Substitutions in a minibinder against a cupin domain-containing protein

The target was a cupin domain-containing protein from the Terrabacteria group.

Target sequence: MRTRAVQAYKVIIPASRPQGEPALQAHEGYEWLYVLSGALRLVLGADDLVLRSGEAAEFETRVPHWFDRADAKRVELLSLFGPHGERMHVRARPTQR

Starting binder sequence: MMKLEVIPKENGVEIFVKDDDGVKLKIKITPDEDGNLKIEVELLGQVPLEYIRELAEFFNNIEFDSWEDFVEFLKEQQ

Here is the predicted structure of the unmutated complex.
Amino acid sequence: MRTRAVQAYKVIIPASRPQGEPALQAHEGYEWLYVLSGALRLVLGADDLVLRSGEAAEFETRVPHWFDRADAKRVELLSLFGPHGERMHVRARPTQR
Amino acid sequence: MMKLEVIPKENGVEIFVKDDDGVKLKIKITPDEDGNLKIEVELLGQVPLEYIRELAEFFNNIEFDSWEDFVEFLKEQQ
Repeated sequence: MRTRAVQAYKVIIPASRPQGEPALQAHEGYEWLYVLSGALRLVLGADDLVLRSGEAAEFETRVPHWFDRADAKRVELLSLFGPHGERMHVRARPTQR
Repeated sequence: MMKLEVIPKENGVEIFVKDDDGVKLKIKITPDEDGNLKIEVELLGQVPLEYIRELAEFFNNIEFDSWEDFVEFLKEQQ
């Protein structure tokens, strides 16, 4: 059995994907974003921000949010997702099968 | 309607999430030296960004006895 660690997700938004209009989402939880390359447009509550390589944002995901490329270039970012304040355990594969 | 294609690799697994119009997400999962998961998500098509959150909720909250069990579980989802 492995000790569970917080999963880091590398998210890629390719240049070939059309830029969209904000479609704000709100969920229980917490998110941390870190831009590895390119420029990321982040809409967060009333704020409309651009994060560039090396910049980060942290927020509770109950705040309406959305992100996309800020310009025509590919974006790579690192994301962490977690429950607000406490981990939730959900079995994906029952051990009693 | 979204469907999964799961392709086992020598040191990982690739998952393609697709519908009738083509591949929307490509997910690459590899184990690191400590047994944790390295997960990369490429947003190839037009899908709501909430799908990334749903994947994270799924992967952050599961435990596996072995990598082989994890891959077999993924294949069952096809």

All structures and outcomes described here were computed, and none was confirmed by experiment.

Round 1 made Arg53Phe in the binder's first helix. The arginine lay against target His27, Thr61 and Phe81, with a salt bridge to Glu31 and a hydrogen bond to His65. Predicted binding went up, and the variant became the incumbent, the design on which further substitutions were made. The phenylalanine gave up both polar links and rested against target His27, Glu28, Gly29 and Phe81, suggesting that aromatic packing was worth more here than charge pairing.

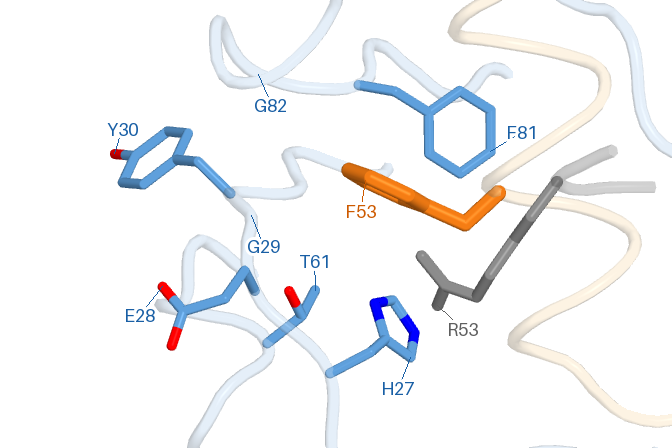
Arg53Phe, with the old side chain in gray, the new one in orange, and target residues including His27, Gly29 and Phe81 in blue. Dashes in these pictures mark polar contacts in a single prediction; the text goes by what most predictions agree on, which may be fewer bonds.

Round 2 introduced Gly45Ala in a binder loop, where the glycine only grazed target Arg17. The variant was predicted to bind far more strongly than the incumbent and replaced it. The alanine backbone hydrogen-bonded to target Arg17, while binder Gln46 gained a hydrogen bond to target Asp68 and binder Pro48 met target Gln25. Alanine allows fewer backbone conformations than glycine, so it may have steadied the loop in a useful shape.

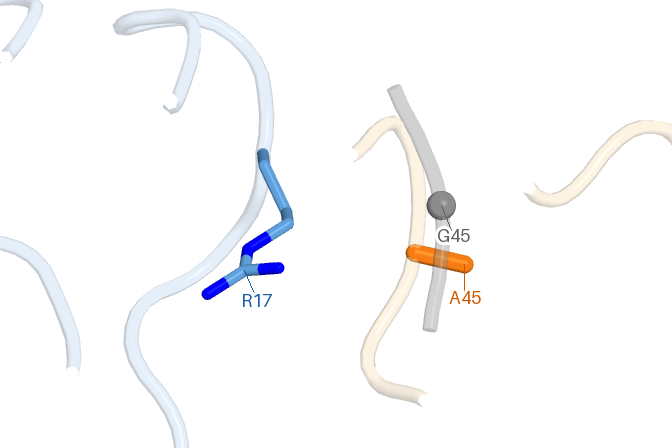
Gly45Ala beside target Arg17.

Round 3 tested Val41Tyr in the binder's fourth strand, where the valine made backbone hydrogen bonds with target Lys10 and Ile12. The prediction was for a far poorer binder, and the incumbent stayed. The tyrosine kept those bonds and reached target Tyr9, but the binder shifted and its Ile39 lost contact with target Gln7 and Tyr9. The large ring probably crowded out existing packing.

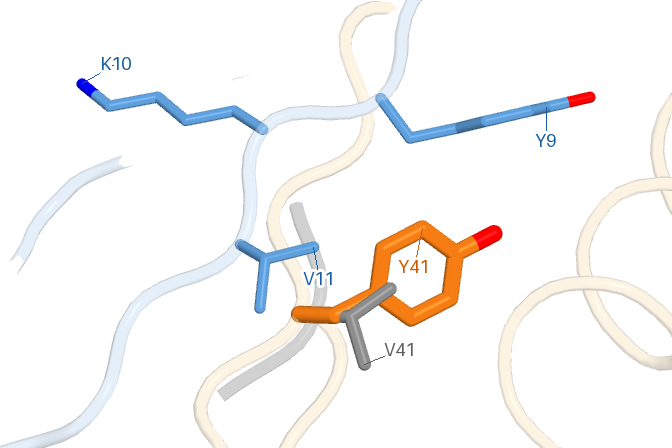
Val41Tyr with target Tyr9, Lys10 and Val11.

Round 4 made Leu37Asn in the same strand, where the leucine backbone hydrogen-bonded to target Gln7. Computed affinity was much lower, and the substitution was dropped. The asparagine scarcely reached Gln7, the binder moved, and binder Phe59 and Asn60 no longer packed against target Tyr9. The nonpolar leucine may have helped hold strand and helix in position.

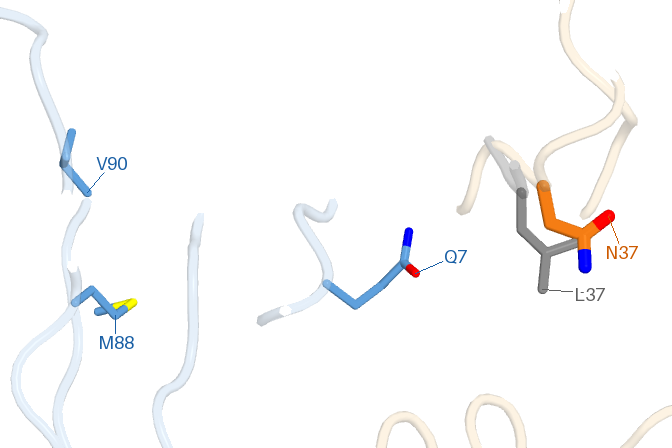
Leu37Asn with target Gln7, Met88 and Val90.

Round 5 tried Leu43Phe at the end of that strand. The leucine touched target Val11 and Phe67, and its backbone bonded to Ile12 and Arg17. Predicted binding worsened, so leucine was retained. In a shifted pose, the phenylalanine lay against target Val11 and Arg17 but lost Phe67, and binder Gln46 lost its bond to target Asp68. The ring apparently fitted this space less well than a branched side chain.

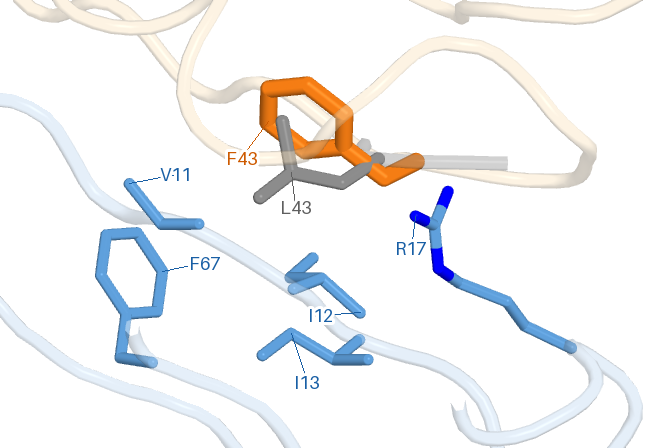
Leu43Phe with target Val11, Ile12, Arg17 and Phe67.

Round 6 made Phe53Tyr, adding a hydroxyl to a ring that now contacted target His27, Gly29, Phe81 and Gly82. Modelled binding went down, and phenylalanine stayed. The tyrosine hydrogen-bonded to target Glu31 and His65 but left both glycines. Arginine had engaged the same polar partners and also trailed phenylalanine, so these bonds may not have repaid the cost of stripping water from the polar groups.

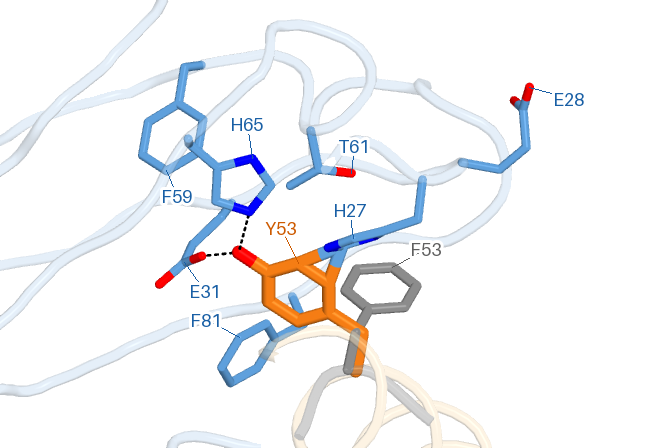
Phe53Tyr with target His27, Glu31, His65 and Phe81.

Round 7 introduced Ala45Asp at the loop position whose backbone bonded to target Arg17. The variant was expected to bind less strongly than the incumbent and was set aside. The aspartate preserved the backbone bond but formed no salt bridge with the arginine. The unchanged contacts did not explain the decline, though they showed that a nearby opposite charge need not become a partner.

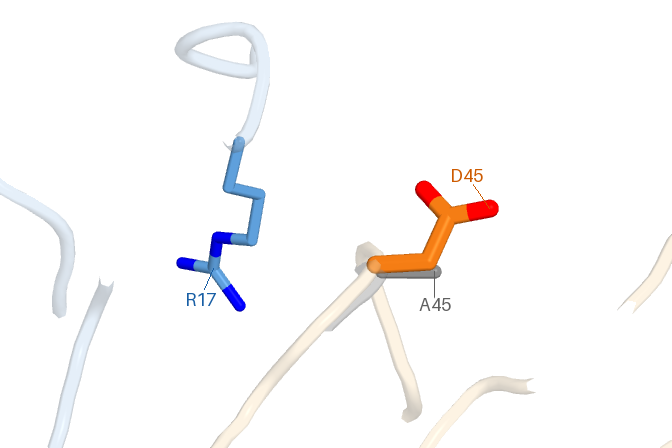
Ala45Asp beside target Arg17.

Round 8 tested Asn61Tyr at the end of the first helix, where the asparagine brushed target His84. This was predicted to be a much poorer binder and was not kept. The tyrosine settled against target Pro83, while binder Leu43, Pro48 and Glu50 lost contacts with target Arg17, Gln25 and His27, respectively. Accommodating the ring may have disturbed distant parts of the interface.

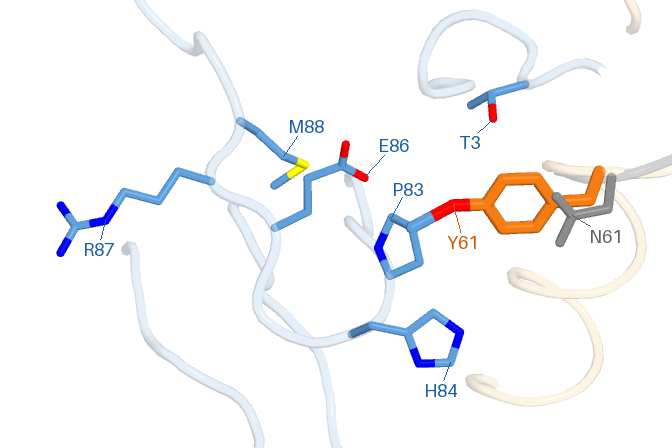
Asn61Tyr with target residues including Pro83 and His84.

Round 9 made Ile62Arg in the following loop, where the isoleucine had no consistent target contact. Afterward, predicted affinity was far lower, and the incumbent stood. The arginine only skimmed target Thr3, and binder Phe59 and Asn60 lost their packing against target Tyr9. The isoleucine may have supported the adjoining helix from within the binder.

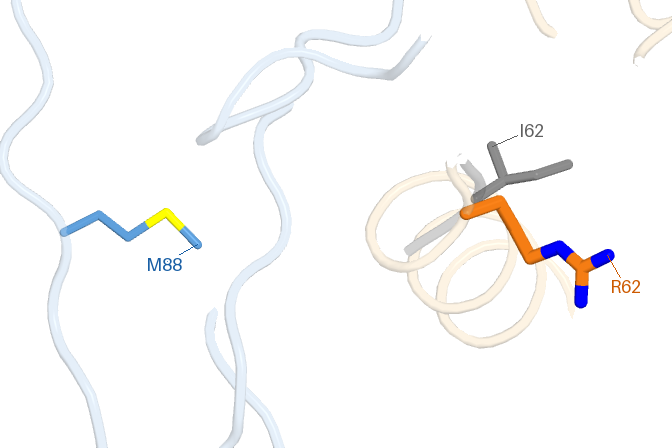
Ile62Arg with target Met88.

Round 10 tried Phe59Glu in the first helix, replacing a ring that lay against target Tyr9. Computed binding worsened sharply, and the variant was discarded. It could not be placed reliably on the target, so its contacts were unknown. Putting a charge where a hydrophobic group had packed was a plausible cause.

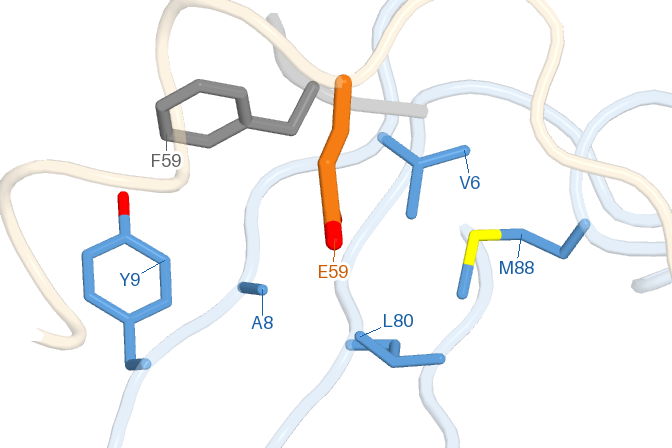
Phe59Glu with target residues including Tyr9, Leu80 and Met88.

Round 11 made Ile62Tyr, again replacing the loop isoleucine that lacked a steady target partner. Predicted binding went down steeply, and isoleucine remained. The tyrosine found no lasting contact either, the pose changed, and binder Pro48 and Asn60 lost their packing with target Gln25 and Tyr9, respectively. Together with the arginine result, this suggested a structural role that neither larger residue could fill.

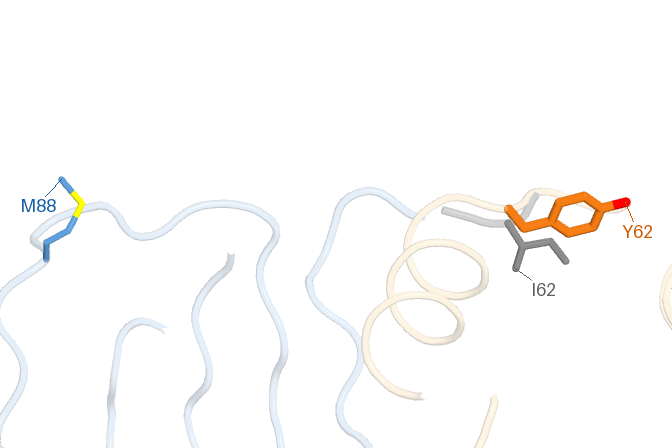
Ile62Tyr with target Met88.

Round 12 reversed a charge on the fourth strand with Glu40Lys. The glutamate had rested against target Lys10. The variant was predicted to bind less strongly than the incumbent and was not adopted. The new lysine contacted target Ile12 instead, and binder Glu42 lost target Pro14. Repulsion between the two lysines was a likely contributor.

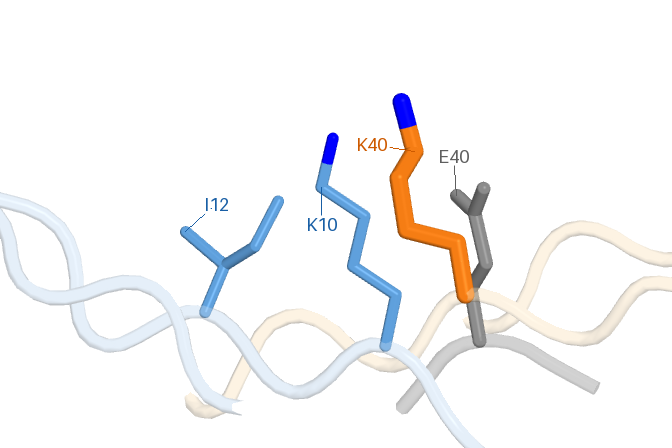
Glu40Lys with target Lys10 and Ile12.

Round 13 introduced Glu68Trp in the second helix, at a position with no persistent target contact. The model gave a far poorer binder, leaving the incumbent in place. The tryptophan made no steady contact either, and none changed elsewhere, so the interface offered no explanation.

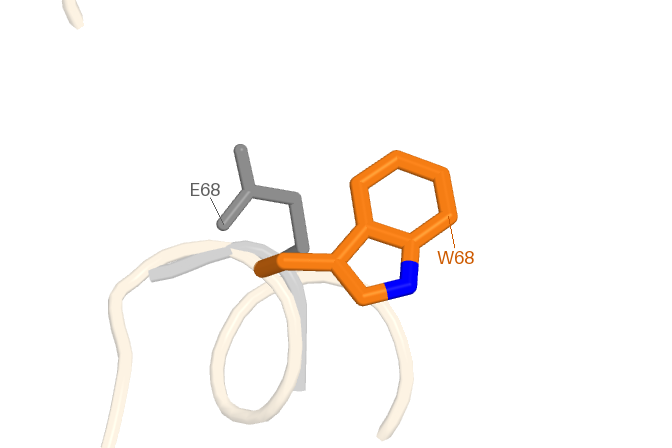
Glu68Trp, with the old binder laid onto the new pose and no target residue near enough to draw.

Round 14 tested Phe59Tyr on the binder ring that leaned against target Tyr9. Expected affinity was much lower, and the substitution was rejected. The tyrosine still touched Tyr9, and elsewhere the binder gained hydrogen bonds to target Gln25 and Gln7 while its Pro48 left Gln25. These changes did not account for so large a loss, but, as with glutamate, a polar group may have been unwelcome here.

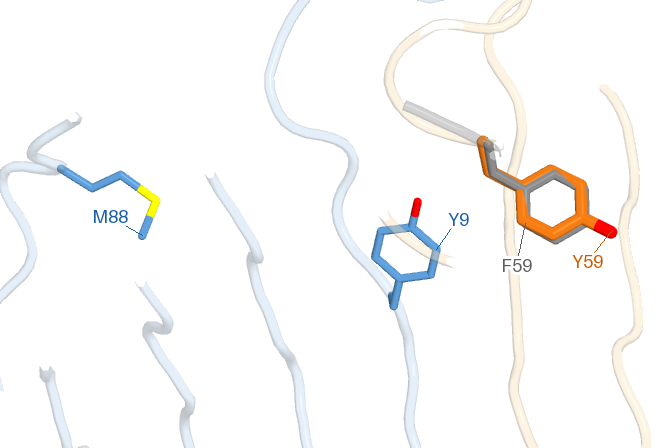
Phe59Tyr with target Tyr9 and Met88.

Round 15 made Leu44Lys in the loop after the fourth strand, where the leucine lightly touched target Pro14 and Arg17. Predicted binding worsened greatly, and leucine was kept. The lysine only brushed Arg17, and despite some gains elsewhere, the binder lost packing contacts with target Gln25, His27 and Tyr9. A positive charge beside the arginine may have unsettled the loop.

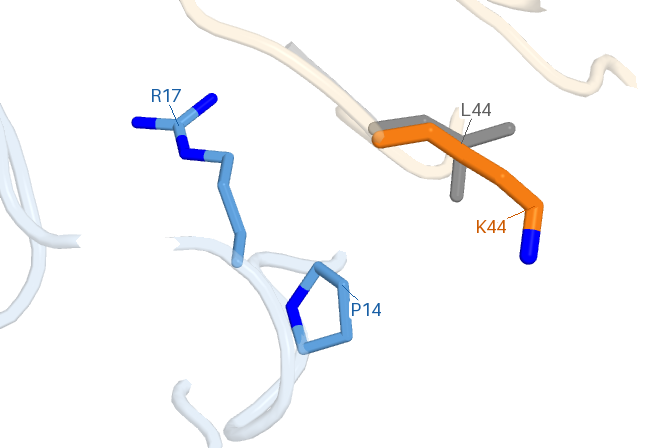
Leu44Lys with target Pro14 and Arg17.

Round 16 tried Phe59Leu, exchanging the binder ring next to target Tyr9 for an aliphatic side chain. Computed binding stayed about level, and the incumbent was retained. The leucine also packed against Tyr9. Since leucine was tolerated while glutamate and tyrosine were not, the position appeared to need a nonpolar side chain, aromatic or otherwise.

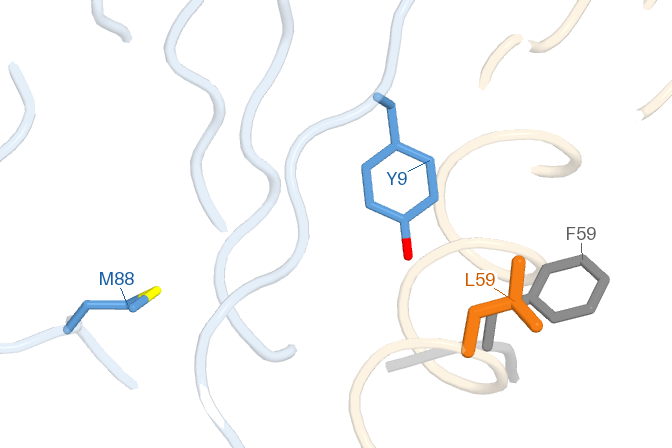
Phe59Leu with target Tyr9 and Met88.

Round 17 introduced Asn36Gln near the start of the fourth strand, where the asparagine made only glancing contact with target Arg2. The variant was predicted to bind more strongly than the incumbent and took its place. The glutamine lay against target Arg4. Its extra methylene probably supplied the reach for this contact, and the rest of the interface was undisturbed.

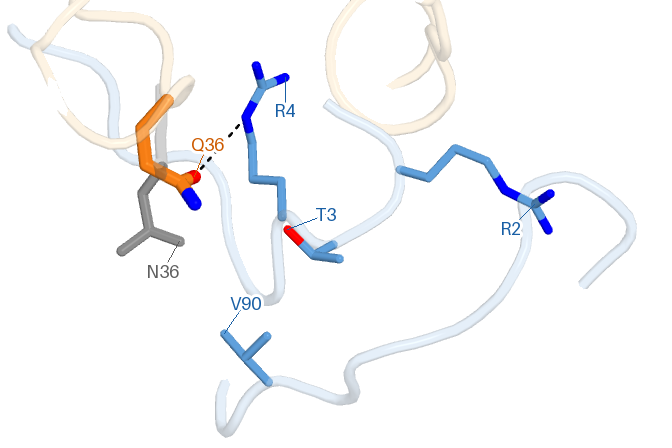
Asn36Gln with target Arg2, Thr3 and Arg4.

Round 18 made Gly35Ala in the same strand, where the glycine just reached target Met1. The prediction was roughly on par with the incumbent, which stayed. The alanine contacted target Arg2 and bonded to it through its backbone. These additions brought no clear benefit, perhaps because they involved a mobile end of the target chain.

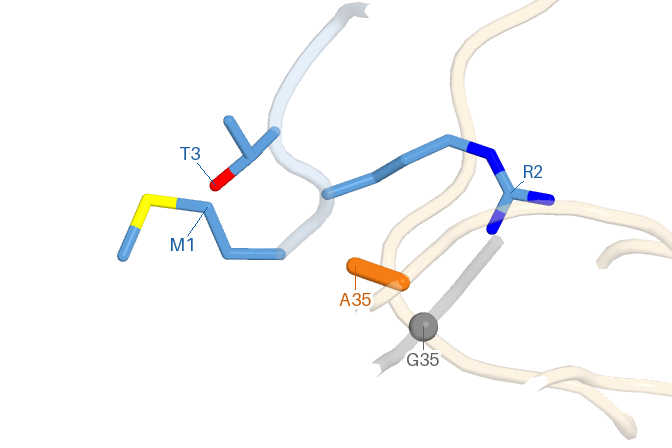
Gly35Ala with target Met1, Arg2 and Thr3.

Round 19 tested Leu49Pro at the start of the first helix, where the leucine nestled against target His65, Trp66 and Phe67. Modelled affinity was far lower, and the substitution was dropped. The proline touched target Gln25 and His65 but neither Trp66 nor Phe67. Its compact ring probably could not reach this aromatic patch.

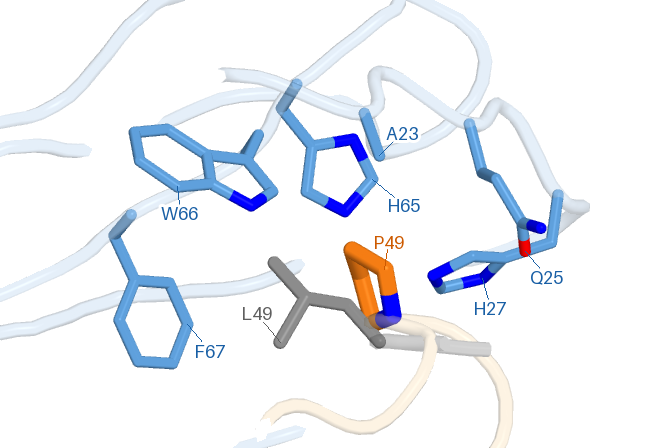
Leu49Pro with target Gln25, His65, Trp66 and Phe67.

The best design overall carried Arg53Phe, Gly45Ala and Asn36Gln. Its interface was modelled with confidence, and it was predicted to bind far more strongly than the starting design.

Final binder sequence: MMKLEVIPKENGVEIFVKDDDGVKLKIKITPDEDGQLKIEVELLAQVPLEYIFELAEFFNNIEFDSWEDFVEFLKEQQ

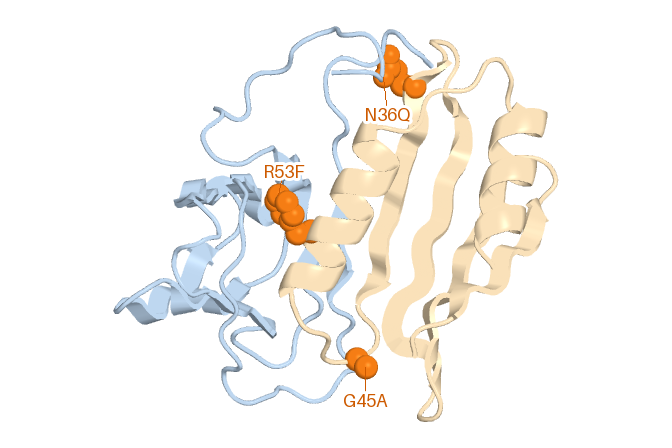
The final complex, with the target in pale blue, the binder in pale orange and the side chains that differ from the start as orange spheres.

The predictions favored a binder that paired a strand with the target, joining the backbones of binder Ile39, Val41 and Leu43 to target Lys10 and Ile12. Along that strand they preferred aliphatic side chains at 37, 41 and 43, glutamate over lysine at 40, and a glutamine at 36 that reached target Arg4. In the next loop, alanine did best at 45, its backbone bonded to target Arg17. On the first helix they favored nonpolar packing: leucine at 49 against target Trp66 and Phe67, phenylalanine at 53 against target His27 and Phe81, and phenylalanine or leucine at 59 against target Tyr9.

The predictions disfavored aromatic rings at binder positions 41, 43 and 61, polar groups at 37, 53 and 59, aspartate at 45, proline at 49, and lysine beside target Lys10 or Arg17. They also favored keeping binder Leu44, Ile62 and Glu68, where the replacements tried were costly even though these residues made little or no contact with the target.